User: The target is a DUF1330 domain-containing protein from Mesorhizobium.

Target sequence: MSKKGYWMVMLTVTDPEGYQRYRDAIGDAVSSFGGRYLVRGGQVTNPEGSEFDRQVVVEFDSYETALSCYRSPAYQTALQNRLAASTGHFAIVEGA

Starting nanobody, numbered sequentially along its chain: QVQLVESGGGLVQAGGSLRLSCTASGRTSDIQKTAWFRQAPGKEREFLATVFFSDDAAYYMDSVKGRFTISRDKGKNTVYLQMDSLKPEDTAVYYCTALVFSPTSRQYWGQGTQVTVSS

Model: Every structure and effect here is computed, not measured, and reflects how a model rates the predicted interface.

User: What does F52->W + T104->L in the nanobody do?

Model: Computed binding goes down sharply, so the starting design remains the baseline. There, F52 in CDR2 rests against target Y70 and R71, while T104 in CDR3 only grazes target T87, G88 and H89. The model cannot place the candidate reliably, and either larger side chain could be responsible.

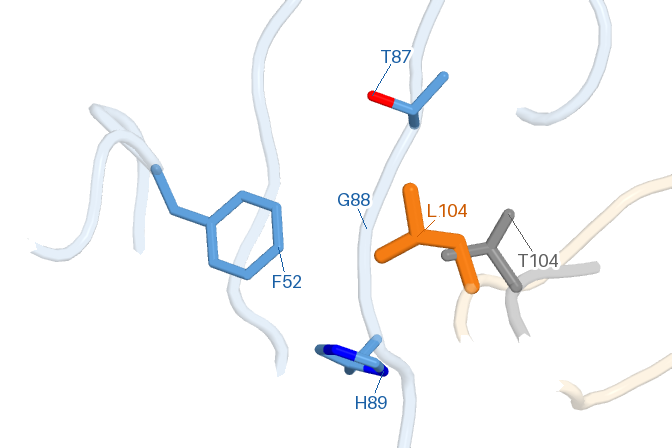
T104->L beside target F52, T87, G88 and H89, with the old side chain gray, the new one orange and target residues blue. Dashes in these pictures mark polar contacts in a single prediction; a bond that most other predictions lack is treated as absent in the text.

User: What about D55->E?

Model: It is a much poorer predicted binder. D55 in CDR2 forms a salt bridge with target R71, and with glutamate no dependable pose emerges. The charge is unchanged, which suggests that the extra methylene puts the carboxylate in a less useful place.

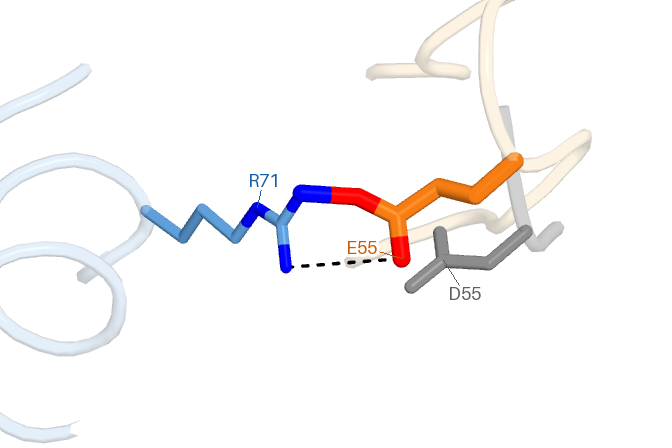
D55->E with target R71.

User: And F52->N + Y59->L?

Model: By the model, this candidate is far less likely to bind, and its placement is uncertain. Baseline F52 lies against target Y70 and R71, and Y59, also in CDR2, against R71 and P73. Aromatic faces suit arginine and proline, so removing both rings plausibly costs packing.

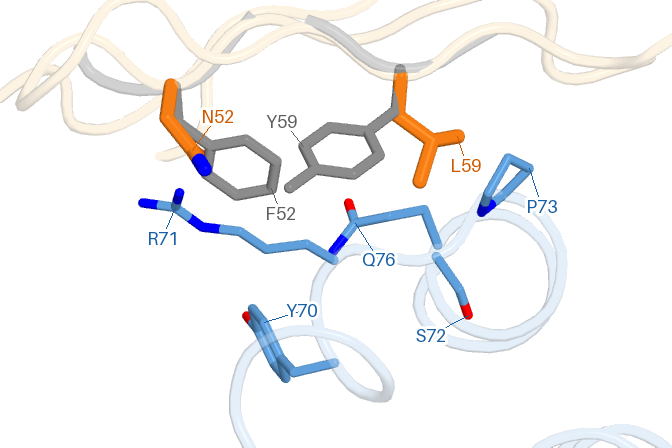
F52->N + Y59->L overlaid on the baseline pose, with target Y70, R71, S72, P73 and Q76.

User: How does Q107->R fare?

Model: Computed binding falls steeply. Q107 in CDR3 hydrogen-bonds to target Q80 and leans on L83, both helical residues. Arginine is longer and charged and may fit that spot badly, though there is no trustworthy pose to check.

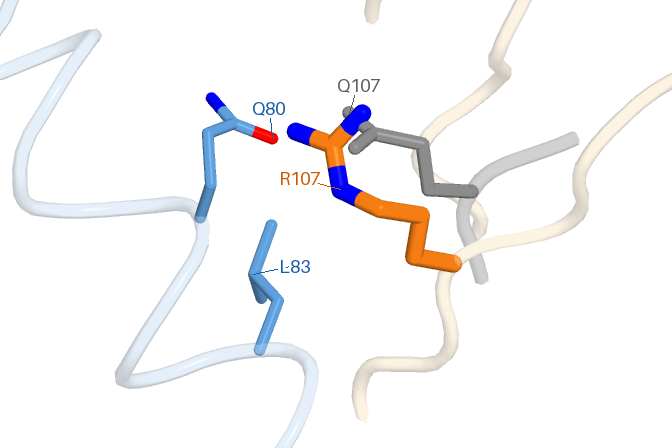
Q107->R near target Q80 and L83.

User: What happens with D55->S + T104->D?

Model: The result is a far poorer predicted binder with no settled pose. Serine cannot keep D55's salt bridge to target R71, and aspartate adds charge where T104 brushes the target strand at T87 to H89. The lost bridge is a reasonable suspect, but the effects cannot be separated.

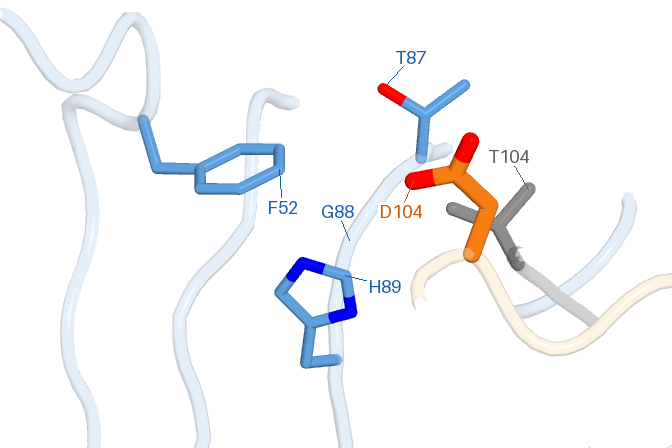
T104->D beside target F52, T87, G88 and H89.

User: And S54->G + L99->I?

Model: Predicted binding drops a long way. In the baseline, S54 in CDR2 hydrogen-bonds to target R71, and L99 in CDR3 touches target L83. Glycine removes a hydroxyl and loosens the loop, while isoleucine keeps the hydrophobicity in a different shape. The candidate's pose is too uncertain to show which matters.

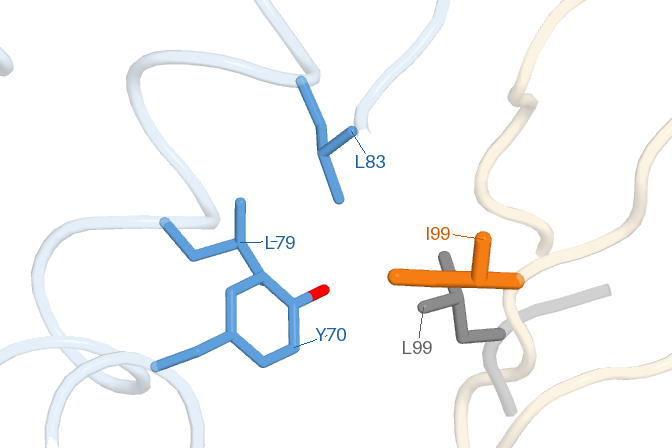
L99->I with target Y70, L79 and L83.

User: What does F52->R + Y59->D give?

Model: A candidate much less likely to bind, by the model, which finds no convincing arrangement for it. Charges replace the two rings that cover target Y70, R71 and P73. Aspartate could in principle pair with R71, but the new arginine might repel that same residue.

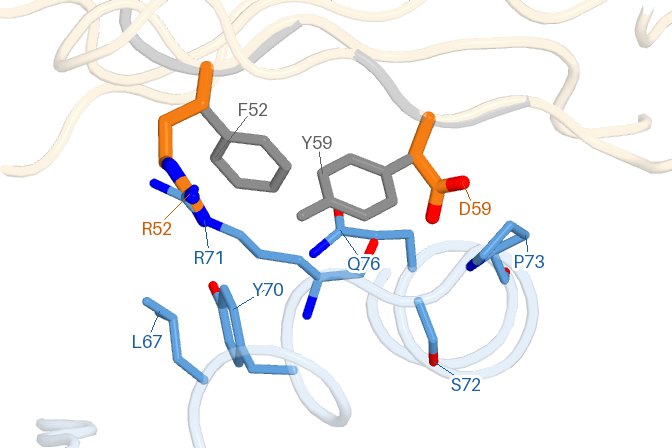
F52->R + Y59->D overlaid on the baseline pose, with target L67, Y70, R71, S72, P73 and Q76.

User: How about D55->W + Y59->E?

Model: This is a poorer predicted binder. W55 trades the salt bridge for packing against target L67 and R71, while E59 forms its own bridge to R71 but gives up the tyrosine's contact with P73. Binder T50 gains contact with target Q76, and S54 loses its hydrogen bond to R71. Relocating the acid may explain why a pose survives, yet it appears not to repay the losses.

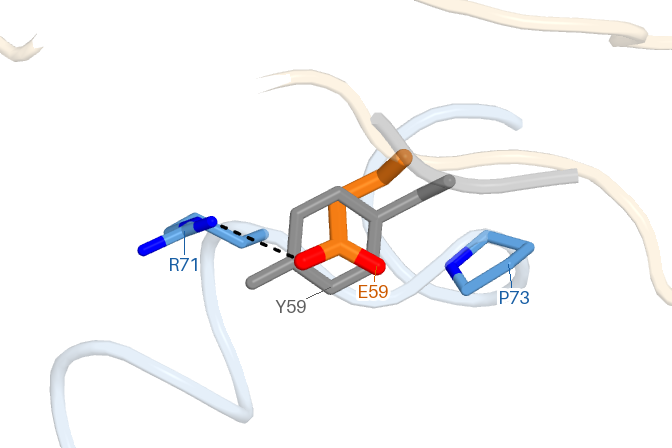
Y59->E with target R71 and P73.

User: What about F52->A alone?

Model: Computed binding goes down heavily, and no reliable pose remains. A methyl group cannot span target Y70 and R71 as the phenyl ring does. With nothing else changed, this is direct evidence that the predicted interface depends on binder F52.

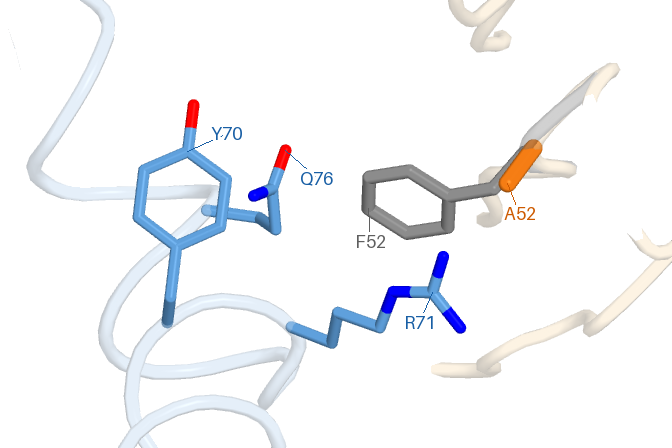
F52->A overlaid on the baseline pose, with target Y70, R71 and Q76.

User: And K33->H?

Model: That makes a better predicted binder, and it becomes the baseline. K33 in CDR1 hydrogen-bonds to target Q76, whereas H33 bonds to Y70, and binder Q107 now packs against target Q80. A compact, polar ring may suit the space beside the tyrosine better than a long, flexible lysine.

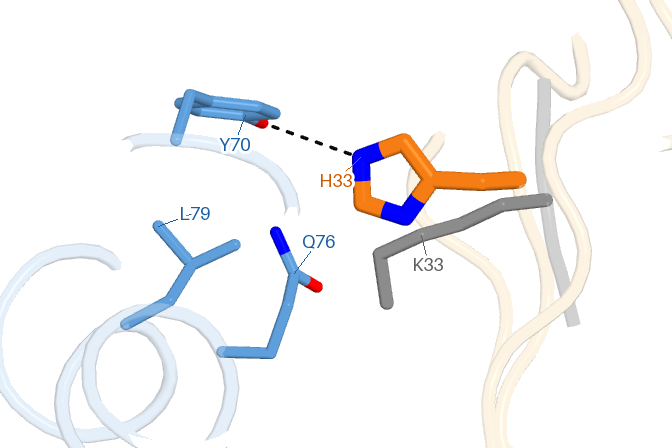
K33->H among target Y70, Q76 and L79.

User: What does Y59->W + L99->F do?

Model: The model makes it far less likely to bind than the H33 baseline. W59 extends from target R71 to S68 and S72, F99 adds L79 to its L83 contact, and binder F101 also reaches L83. However, H33 switches its hydrogen bond from target Y70 to Q76, F52 leaves Y70, and Q107 leaves L83. The bigger rings seem to gain contacts by displacing more useful ones.

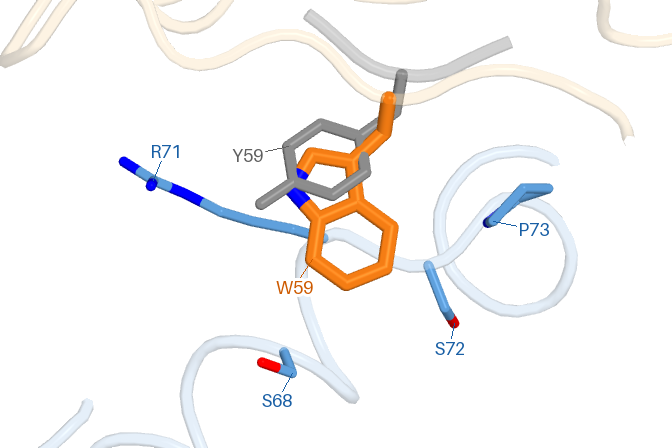
Y59->W with target S68, R71, S72 and P73.

User: And D55->V + Y59->K?

Model: Computed binding is much lower, with no clear pose. Both baseline residues engage target R71, D55 by charge and Y59 by packing. Valine removes the acid and lysine brings a like charge near the arginine, so both could contribute.

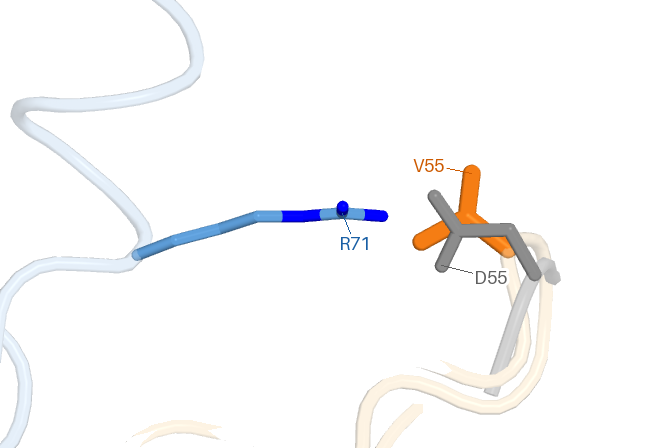
D55->V overlaid on the baseline pose, with target R71.

User: How does F52->W + Y59->H fare?

Model: It is a far poorer predicted binder, which the model cannot position with confidence. In this baseline, F52 touches target Y70, R71 and Q76, and Y59 touches R71. Both replacements are aromatic, so ring size or polarity seems to matter at one position at least.

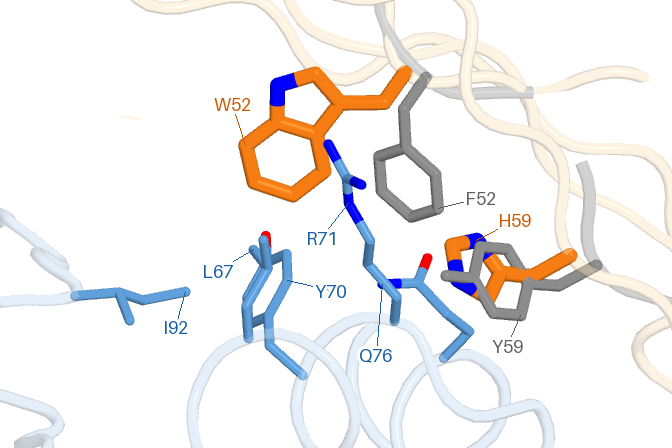
F52->W + Y59->H with target L67, Y70, R71, Q76 and I92.

User: What about F52->T + P103->E?

Model: Binding becomes far less likely by the model, and the pose is unresolved. Threonine probably covers too little of target Y70, R71 and Q76, as with alanine. P103 in CDR3 makes a backbone hydrogen bond to target H89, and the effect of glutamate there cannot be separated out.

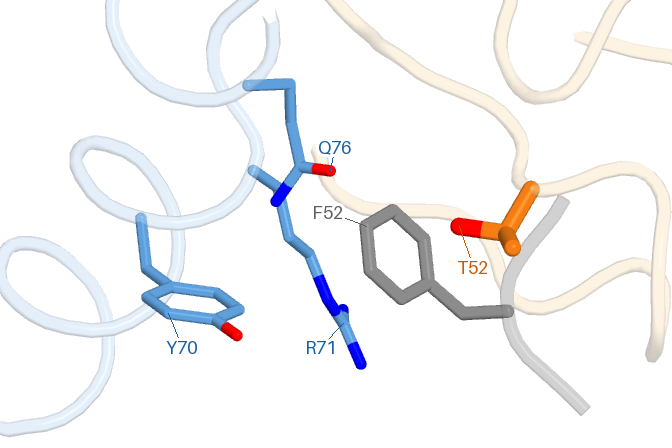
F52->T near target Y70, R71 and Q76.

User: And A57->Y + Q107->L?

Model: Predicted binding goes down sharply, leaving no credible pose. A57 in CDR2 sits at the fringe of target R71, where tyrosine might crowd its neighbors. Q107 lies against target Q80 and L83, and leucine would remove its polar amide. Either could explain the drop.

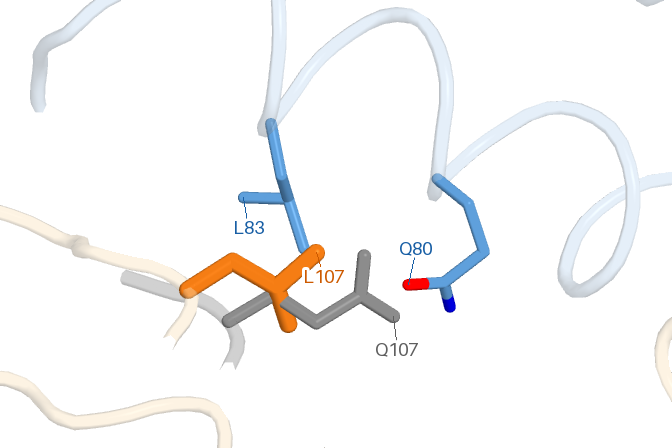
Q107->L near target Q80 and L83.

User: What happens with F52->I + S54->P?

Model: This gives a much poorer predicted binder, without a reliable pose. Isoleucine is hydrophobic but lacks the flat face F52 presents to target Y70, R71 and Q76. Proline removes the S54 hydroxyl beside R71 and constrains the loop, so the blame may be shared.

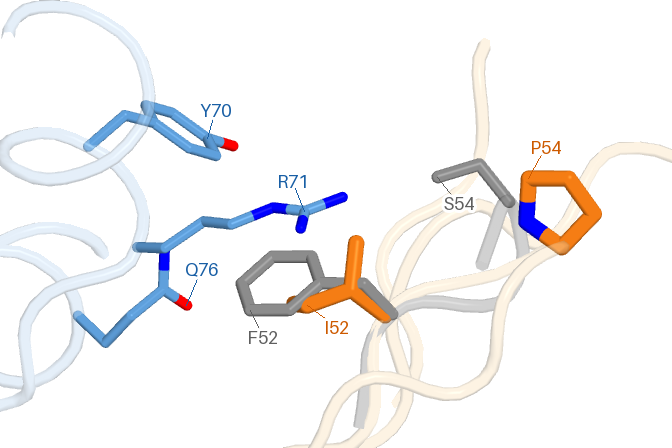
F52->I + S54->P overlaid on the baseline pose, with target Y70, R71 and Q76.

User: How about P103->G + S105->A?

Model: Computed binding goes up, and both substitutions join H33 in the baseline. G103 only skims target H89, losing proline's backbone hydrogen bond, while A105 stays as marginal to target L83 and G88 as serine is. Binder F52 also loses contact with target Q76. These contacts do not explain the gain, though a more flexible CDR3 might.

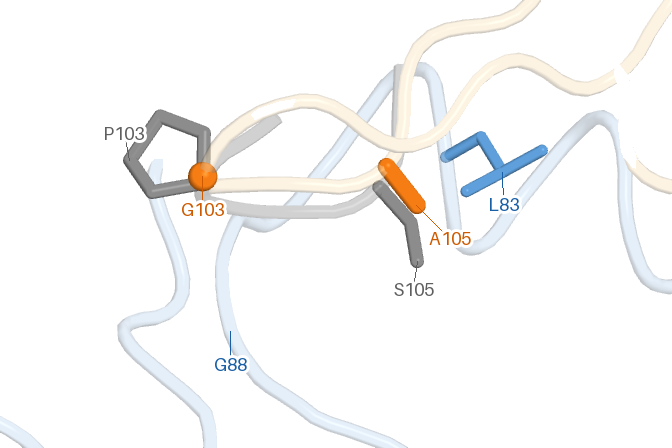
P103->G + S105->A with target L83 and G88.

User: And L99->I + F101->G?

Model: The candidate is more likely to bind, by the model, and becomes the baseline. I99 reaches target L79 as well as L83, while G101 gives up the ring's contact with H89 and makes no consistent one of its own. H33 now packs against target Y70, and T104 against T87. Removing bulk may let CDR3 settle closer, but neither substitution is isolated. L99->I also appears in the far poorer predicted binder with S54->G, which points to that glycine or the surrounding sequence as the problem there.

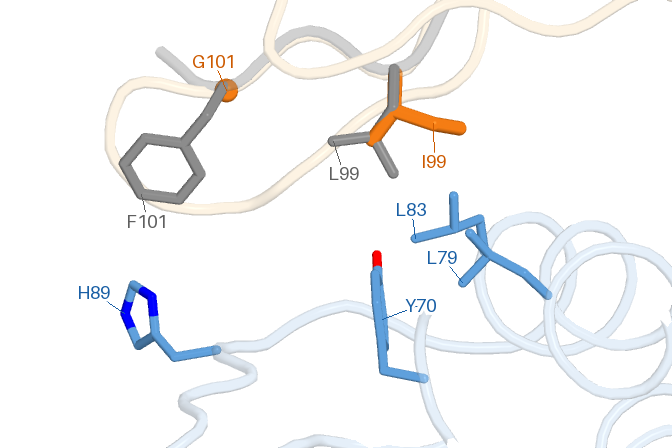
L99->I + F101->G with target Y70, L79, L83 and H89.

User: Which design is best overall?

Model: The one carrying K33->H + L99->I + F101->G + P103->G + S105->A. It is a far better predicted binder than the start, with a confidently modelled interface.

Its sequence: QVQLVESGGGLVQAGGSLRLSCTASGRTSDIQHTAWFRQAPGKEREFLATVFFSDDAAYYMDSVKGRFTISRDKGKNTVYLQMDSLKPEDTAVYYCTAIVGSGTARQYWGQGTQVTVSS

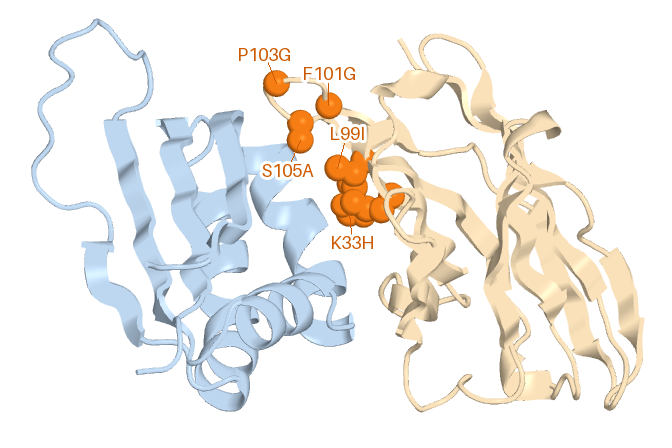
The whole final complex, with the target pale blue, the binder pale orange and side chains that differ from the start as orange spheres.

User: What does this target want from a binder?

Model: The predictions favor a close fit around target Y70 and R71. Binder H33 supplies a ring that hydrogen-bonds and packs with Y70, and F52 lays a phenyl ring across both residues. R71 also takes a hydrogen bond from S54, a short acid from D55 and aromatic packing from Y59. Single substitutions support H33, F52 and D55, while the evidence for S54 and Y59 comes only from pairs.

Further along, the predictions favor a medium-sized aliphatic residue at binder position 99 against target L79 and L83, and neutral glutamine at 107 against Q80 and L83. Small residues at 101, 103 and 105 are favored in combination, with T104 resting on target T87. The framework contributes too, though it is untested: F47 covers target P73, Q76 and T77, M61 touches P73, and R45 and W109 meet Q80.

They disfavor replacing binder F52, lengthening or removing the acid at 55, placing arginine at 107, and enlarging 59 and 99 together. Extra contacts appear to be of little use if they disturb the fit around target Y70 and R71.